The target is a YCII-related domain-containing protein.

Target sequence: MTKFIVIYYMPAAVVAQMQSMTPEQMQAGMEPWMKWAEECGDGLVDMGTPLSNGQNVSASGSTPSKREVTGFSILQAEDMAAAQAMLTGHPHFGYGEGCEIEVHESMPMSM

Starting nanobody, numbered sequentially along the chain: DVQLQASGGGSVQAGGSLRLSCVASQNISDIRIMGWYRQVPGSQRERVALIVNSMAMYAGSVEGRFTISRDNAKNSIYLQMNNLKPEDSAVYYCRAKRGGVYWGQGTQVTVSS

In silico complex, binder last:
């Protein structure tokens, strides 16, 4: 089993639309996430959190990130194909056009 | 195998509170997802709350009134139920997954108006 870093992207326009949602609409959006977590089972290593205030940090200083990262999760799966299958029909895709997921395989460090 | 023992059900008047407990036979620190479910006779079992490690999520019908928590040292999860309504009456089950799915035996909650 290998860990996979899941990164959620959401365009600023979609973020703005979500800020106008009622509490009832926000709560209704939680049901697909609970269903997804339940389907992942032990394969869901970390549900993750929403992310904001991204910074690009370099040797010369920091600037606001231009990447529209809004959250993360950590999965555990046999391989990349299995990790991608766990993301099929993921609730993140339902928020609006341009909502995407990027998934990276975590490489174990030799000790 | 994980054996789960649910308790804490009972009868209360609307507006009252109850605290359900679910004790596992084994250490639960490596079980990532546990939850509480409920069933009214003749209906499908419905998800009430999930806890993924320490992150709690709730069904809309109980959000703001119920709190799921876990105490790994006691091999237990809990459901604090406040401001109970007659529609919360059901048999409540705890659930854990470690390879297979394990259910506790139900505990009855009855809320009278």
């Amino acid at each position: 089993m290998t860990k996979f870093i899941v990164i959620y992207y959401m365009p600023a326009a979609v973020v703005a639309q979500m800020q106008s949602m009622t509490p009832e609409q926000m709560q209704a959006g939680m049901e697909p996430w609970m269903k997804w977590a339940e389907e992942c089972g032990d394969g869901l290593v970390d549900m993750g959190t929403p992310l904001s205030n991204g910074q690009n940090v370099s040797a010369s200083g920091s600037t606001p990130s231009k990447r529209e990262v809004t959250g993360f999760s950590i999965l555990q799966a046999e391989d990349m194909a299995a990790a991608q299958a766990m993301l099929t029909g993921h609730p993140h895709f339902g928020y609006g056009e341009g909502c995407e997921i990027e998934v990276h395989e975590s490489m174990p460090m030799s000790m | 195998d994980v054996q789960l023992q649910a308790s804490g059900g009972g009868s209360v008047q609307a507006g009252g509170s109850l605290r359900l407990s679910c004790v596992a036979s084994q250490n639960i620190s490596d079980i990532r997802i546990m939850g509480w479910y409920r069933q009214v006779p003749g209906s499908q079992r419905e998800r009430v709350a999930l806890i993924v490690n320490s992150m709690a999520m709730y069904a809309g019908s109980v959000e703001g009134r119920f709190t799921i928590s876990r105490d790994n040292a006691k091999n237990s999860i809990y459901l604090q139920m406040n401001n109970l309504k007659p529609e919360d009456s059901a048999v409540y089950y705890c659930r854990a997954k470690r390879g297979g799915v394990y259910w506790g035996q139900g505990t009855q909650v009855t809320v009278s108006s």

All structures and changes in binding described here are computed predictions, with no measurement to confirm them.

What does G99M do to the interaction with the target? It is predicted to loosen it, so the starting sequence remains the working design. The binder's Gly99, in CDR3, only grazes the target's Asp42, and methionine does no more. The binder's Lys97 gains a hydrogen bond to the backbone of target Glu38, so the contacts do not explain the decline. One possibility is that the loop needs glycine's flexibility.

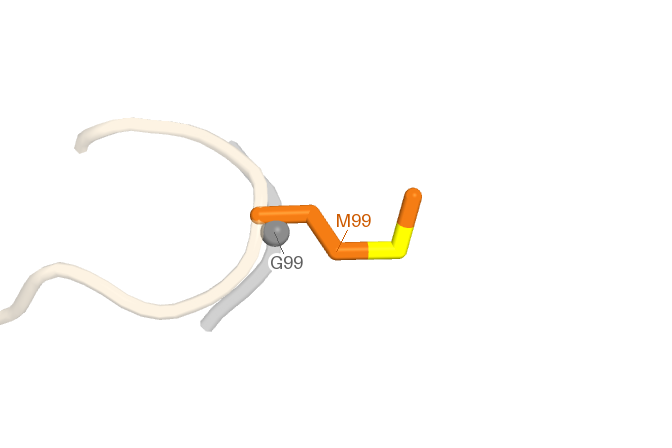
G99M, with no target residue near enough to draw; close-ups show the old side chain in gray, the new one in orange and target residues in blue. Throughout, dashed lines are the polar contacts of just the one model drawn; the text counts only contacts that most of the models share.

Does R95Q undermine the working design's modelled hold on the target? Yes, it undermines it, and the edit is dropped. The binder's Arg95, in CDR3, lies just within reach of target Glu38, while glutamine makes no lasting contact. Removing a positive charge near that carboxylate may cost some attraction, even though binder Lys97 again picks up a hydrogen bond to the Glu38 backbone.

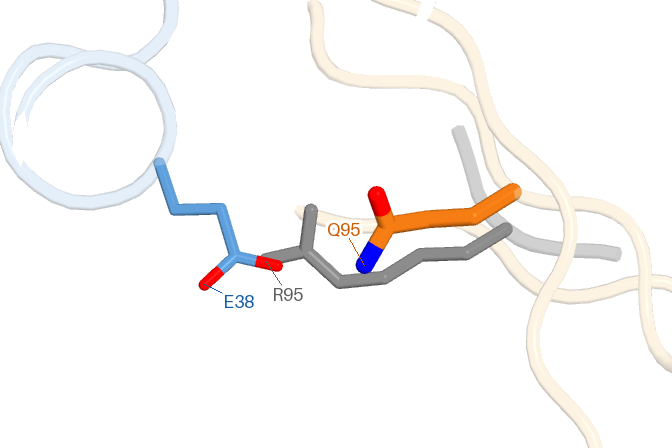
R95Q beside the target's Glu38.

Does the R32A/M57V variant lose affinity for the target? Yes, the predicted loss is large, and neither edit is kept. Beforehand, the binder's Arg32 in CDR1 hydrogen-bonds to the backbone of target Asp42 and rests against Val45. Its Met57, in CDR2, nestles among the target's Met30, Met34 and Met47. With both side chains shortened, the binder cannot be placed reliably, and the blame cannot be divided between the edits.

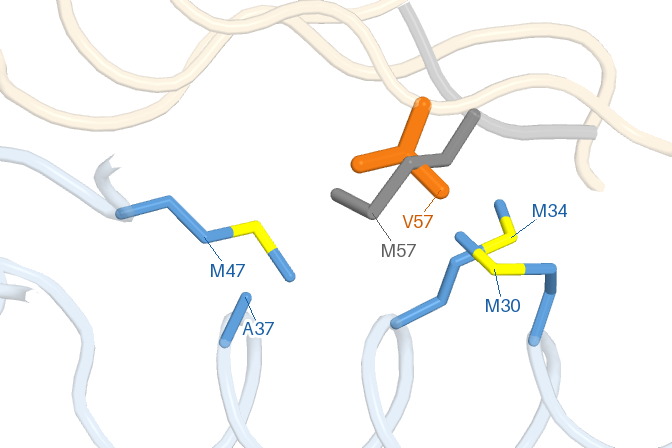
M57V among the target's Met30, Met34, Ala37 and Met47.

If the budget covers only variants expected to bind better, does I33Y qualify? It does not; predicted binding falls sharply. The binder's Ile33, in CDR1, fits against target Ala37, Gly41 and Leu44, where a helix gives way to a loop. The tyrosine variant yields no trustworthy complex, perhaps because its ring is too large for so close an approach. Ile33 stays.

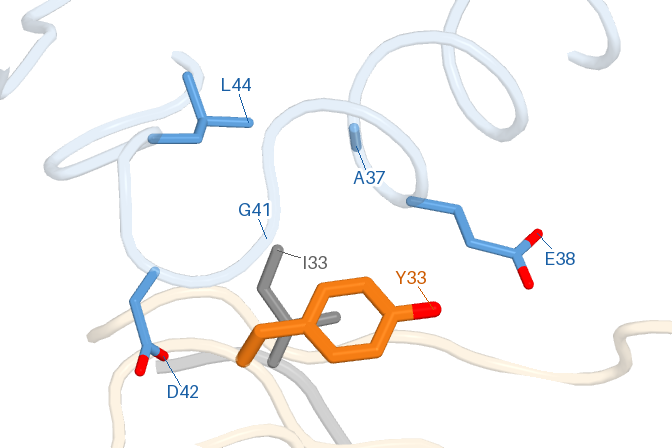
I33Y with the target's Ala37, Glu38, Gly41, Asp42 and Leu44.

How does D30E/V52I rate: helpful, harmful or neutral? It helps predicted binding, and both edits enter the working design. In the binder's CDR2, Val52 touches target Leu44, and isoleucine also reaches Ala37. In CDR1, Asp30 has no stable partner, whereas Glu30 brushes target Asp42. The binder's Arg32 adds packing and a hydrogen bond from its own backbone to Asp42, while its Met57 leaves target Met30. Better filling of a hydrophobic patch is a plausible cause, but this round isolates neither edit.

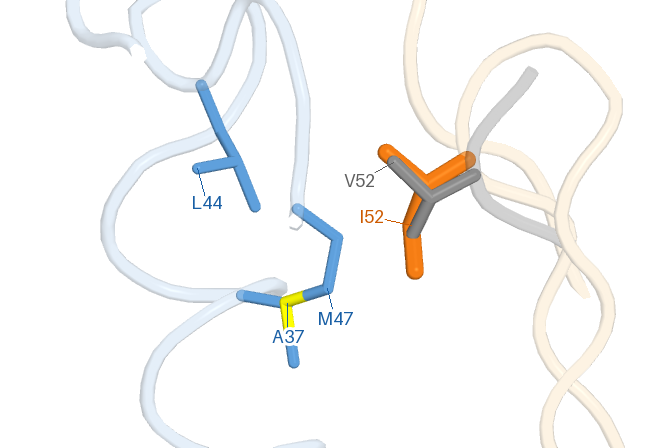
V52I with the target's Ala37, Leu44 and Met47.

What happens to the interaction with R32Y/L50I? It is predicted to loosen greatly, and the working design stands. Binder Arg32 now hydrogen-bonds to target Asp42 and Gln76 and lies along Asp42 and Val45, while binder Leu50, in CDR2, meets Met34 and Glu38 on the target helix. The variant has no dependable bound arrangement. The loss of arginine's polar tip, the shifted branch at position 50, or both could be responsible.

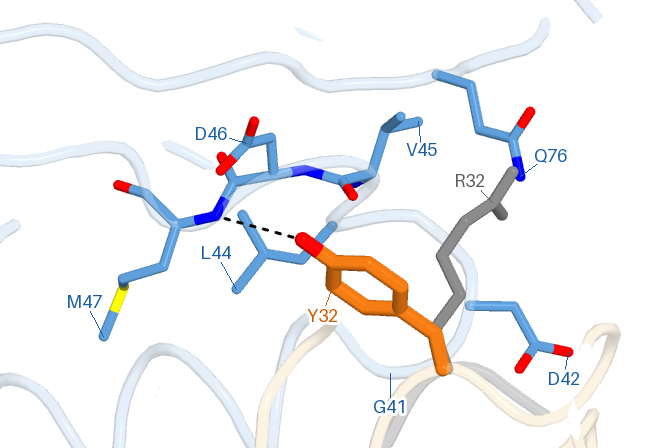
R32Y near target residues including Asp42, Val45 and Gln76.

Does R32A/I52K erode what the working design has achieved? Yes, severely in the prediction, so the pair is discarded. Alanine removes the binder side chain that reaches target Asp42, Val45 and Gln76. Lysine puts a charge where binder Ile52 meets the target's nonpolar Ala37 and Leu44. Either could be costly, and no credible complex emerges to distinguish them.

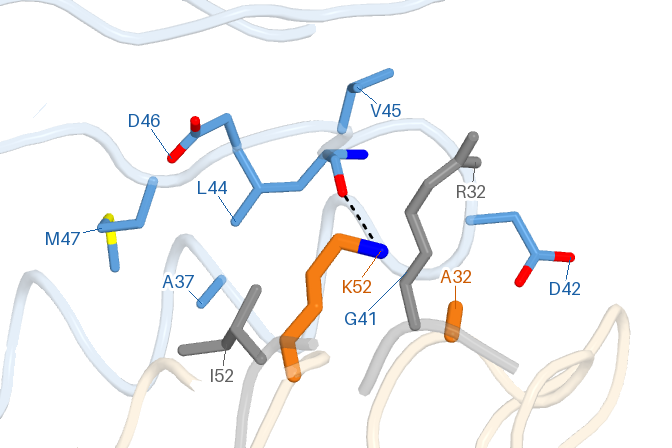
R32A/I52K with target residues including Ala37, Asp42, Leu44 and Val45.

Does N53R cost the binder affinity? Yes, computed affinity is lost, and Asn53 is retained. This binder residue in CDR2 hydrogen-bonds to the backbone of target Val45, and arginine does the same, so the contacts leave the result unexplained. A long, flexible side chain may pay more to hold still for a bond that compact asparagine already makes.

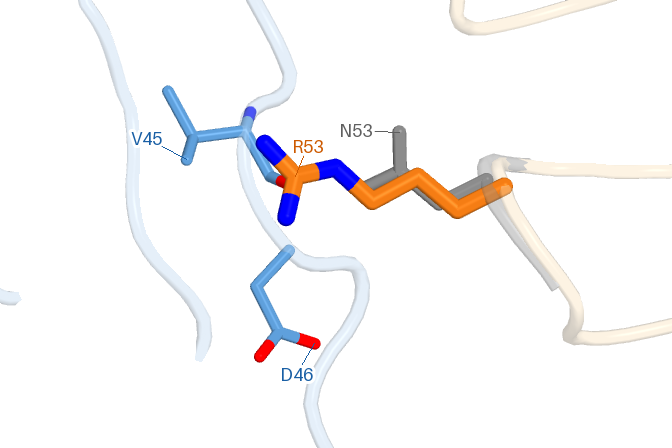
N53R beside the target's Val45 and Asp46.

With room only for improvements, does M55Q earn a place? It does not; predicted binding is about level, and Met55 stays. In the binder's CDR2, methionine leans on target Met47, whereas glutamine hydrogen-bonds to the backbone of Met47 and Gly48. This target loop offers both a greasy side chain and accessible peptide groups, and trading one kind of contact for the other appears to come out even.

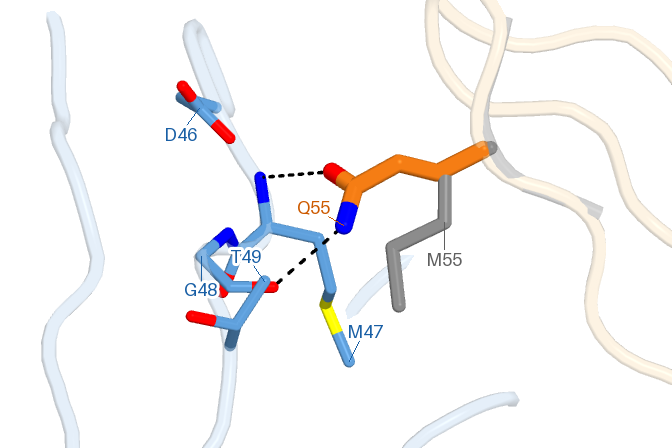
M55Q with the target's Asp46, Met47, Gly48 and Thr49.

Does I52A help, hurt or make no difference? It hurts predicted binding badly and is rejected. The binder's Ile52 spans target Ala37 and Leu44, but alanine keeps no consistent contact. Elsewhere, binder Met57 regains target Met30 and binder Arg95 forms a salt bridge with target Glu38, without rescuing the design. This suggests that filling the nonpolar patch matters more than those additions.

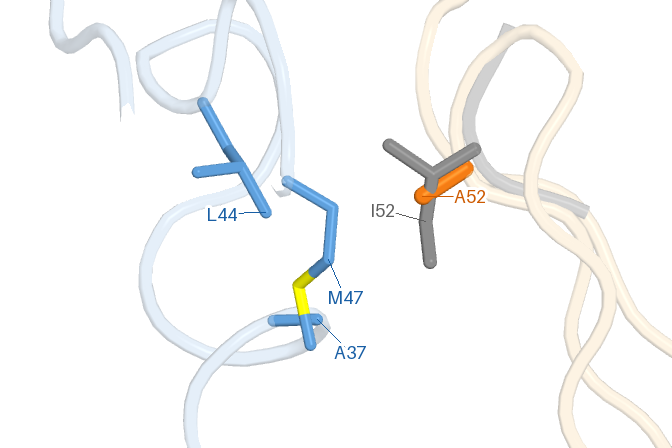
I52A with the target's Ala37, Leu44 and Met47.

What does R32L/I33V do to the interaction? It loosens the modelled interaction drastically, and both edits are left behind. Leucine cannot make the side-chain hydrogen bonds that binder Arg32 offers target Asp42 and Gln76. Valine is a carbon short of binder Ile33, which covers target Ala37, Gly41 and Leu44. The variant's placement is uncertain, and whether valine alone would be tolerated remains open.

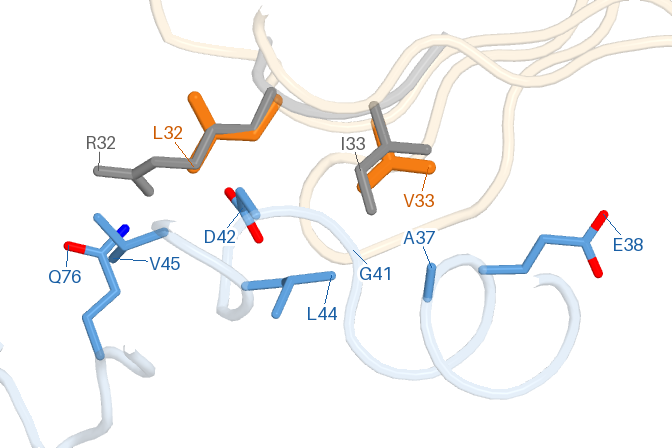
R32L/I33V with target residues including Ala37, Gly41, Asp42, Leu44 and Gln76.

Does I33G undercut the working design? Yes, predicted binding is far weaker, so isoleucine remains. Without a side chain at binder position 33, its contacts with target Ala37, Gly41 and Leu44 give way to a glancing touch on Asp42. Glycine may also make CDR1 floppier. Together with the tyrosine result, this points to a site that needs filling but has limited room.

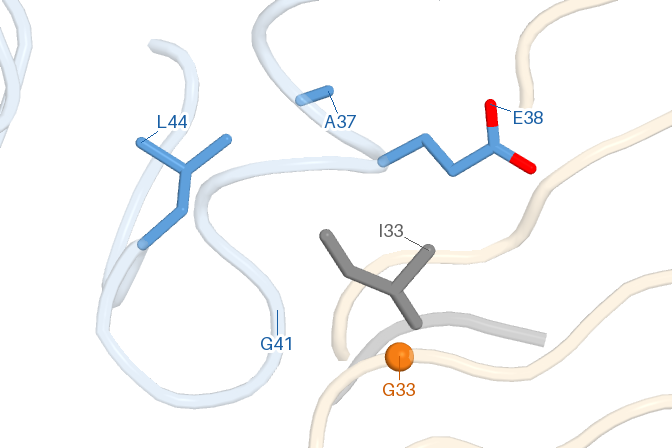
I33G with the target's Ala37, Glu38, Gly41 and Leu44.

Does the I33N/I52R variant give up affinity? Yes, a great deal by the computation, and it is set aside. The binder's Ile33 and Ile52 both bear on target Ala37 and Leu44. An amide and a charged group would probably shed water there without finding good polar partners. No convincing bound structure is available to check this, and the two effects cannot be separated.

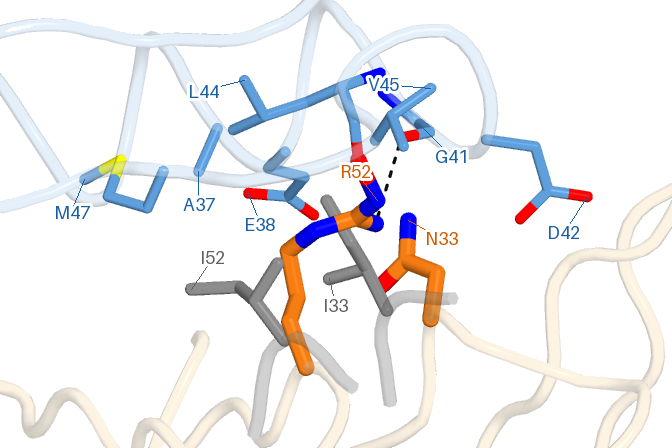
I33N/I52R with target residues including Ala37, Gly41, Leu44 and Met47.

Would I52Y make a shortlist reserved for better binders? It would not; expected binding drops steeply, and Ile52 stays. Tyrosine brings a broad, rigid ring to the spot where the binder's isoleucine meets target Ala37 and Leu44, and the complex can no longer be modelled with assurance. Since alanine also fares poorly here, the likely preference is for a medium-sized aliphatic side chain.

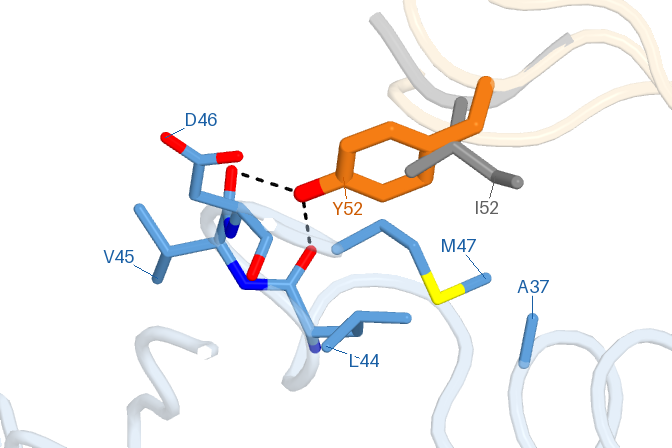
I52Y with the target's Ala37, Leu44, Val45, Asp46 and Met47.

Is R32Y on its own helpful, harmful or neutral? It is very harmful to predicted binding and is not adopted. With binder Arg32 no longer there to engage target Asp42, Val45 and Gln76, no clear binding position is found. Tyrosine presumably cannot copy arginine's flexible stem and charged, hydrogen-donating tip. This edit is thus enough to produce a loss like that of R32Y/L50I, leaving the effect of L50I unknown.

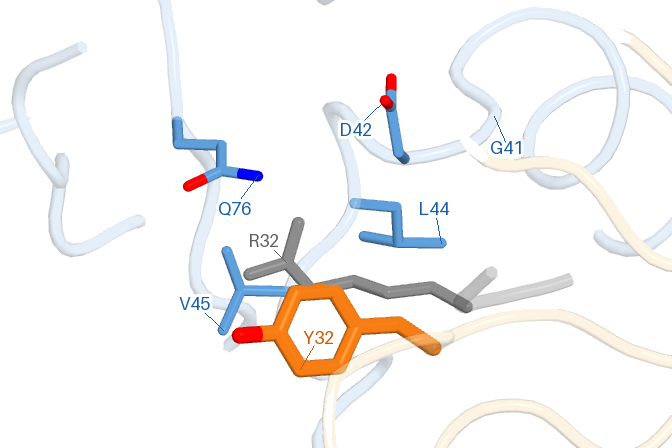
R32Y with the target's Gly41, Asp42, Leu44, Val45 and Gln76.

How does A59V affect the interaction? It is predicted to tighten it, and Val59 joins the working design. The binder's Ala59, in CDR2, skims target Gln27 and Met34, and valine extends that light contact to Glu31. Binder Ile33 also settles against target Glu38. The added methyl groups may cover this face of the helix better, although the local change in contacts is modest.

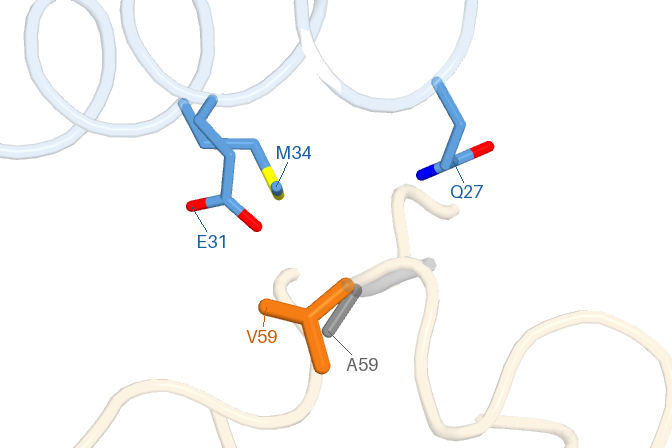
A59V facing the target's Gln27, Glu31 and Met34.

Does K97D undermine the working design's predicted binding? No, it builds on it, and the edit is carried forward. In CDR3, binder Lys97 hydrogen-bonds to the backbone of target Glu38 and Glu39 and touches Gly41; aspartate keeps only the Gly41 contact. The binder's Arg47, Met57 and Val59 gain packing against the target's Lys35, Trp33 and Glu31, respectively. Meanwhile, binder Arg32 loses its packing and its own backbone's hydrogen bond with target Asp42, and binder Ile33 leaves target Glu38.

Local chemistry does not explain the gain, since the edit puts a negative charge near acidic target residues. The scattered changes suggest that the binder may shift to sit better along the helix.

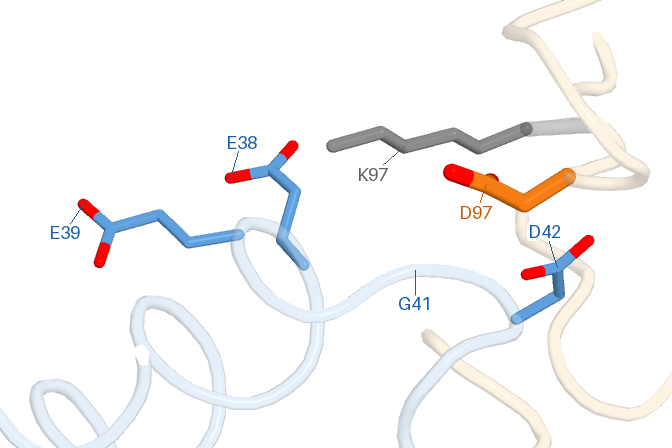
K97D with the target's Glu38, Glu39, Gly41 and Asp42.

Does the V59I variant lose affinity? No, predicted affinity is roughly preserved, but with no clear gain the working design keeps Val59. Either side chain at this binder position rests against target Glu31 and Met34. Isoleucine's extra carbon finds no new partner, which suggests that valine already covers the useful surface.

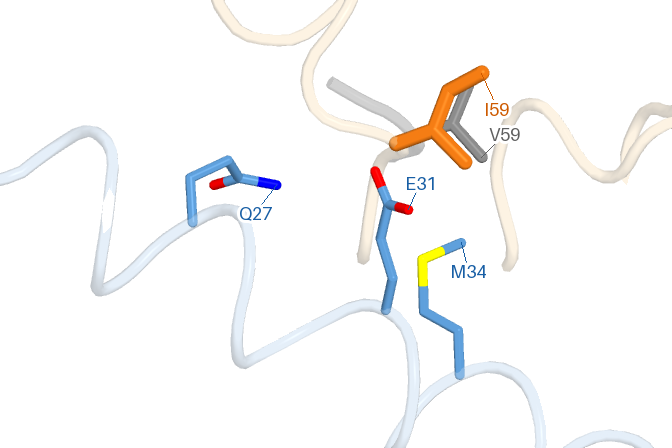
V59I facing the target's Gln27, Glu31 and Met34.

The best design overall carries D30E/V52I/A59V/K97D. It is predicted to bind far better than the starting nanobody, and its interface is modelled with confidence.

Final sequence: DVQLQASGGGSVQAGGSLRLSCVASQNISEIRIMGWYRQVPGSQRERVALIINSMAMYVGSVEGRFTISRDNAKNSIYLQMNNLKPEDSAVYYCRADRGGVYWGQGTQVTVSS

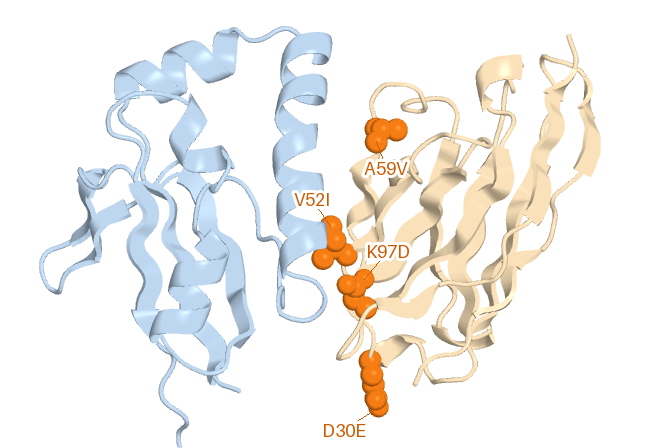
The whole final complex, with the target in pale blue, the binder in pale orange and the side chains changed by D30E/V52I/A59V/K97D as orange spheres.

What, then, does this target want from a binder? The predictions favor medium-sized aliphatic side chains at binder positions 33 and 52, over the target's Ala37, Gly41 and Leu44, with isoleucine at both in the best design. Beside them, they favor binder Arg32 for hydrogen bonds to target Asp42 and Gln76, and compact Asn53 for the backbone of target Val45.

Along the target helix, the favored design surrounds Glu38 with the binder's Arg95 and its framework residues Tyr37 and Arg47. Binder Leu50 and Met57 cover target Met34, though neither is tested alone. Binder position 59 does comparably well with valine or isoleucine, and position 55 with methionine or glutamine. In CDR3, aspartate is preferred to lysine at 97 and glycine to methionine at 99, for reasons the contacts leave unclear.

The predictions argue against replacing the binder's Arg32, swapping Arg95 for glutamine or lengthening Asn53 to arginine. At binder positions 33 and 52, polar or charged residues are suspect, though tried only in paired edits, while very small side chains and bulky tyrosine are strongly disfavored even on their own.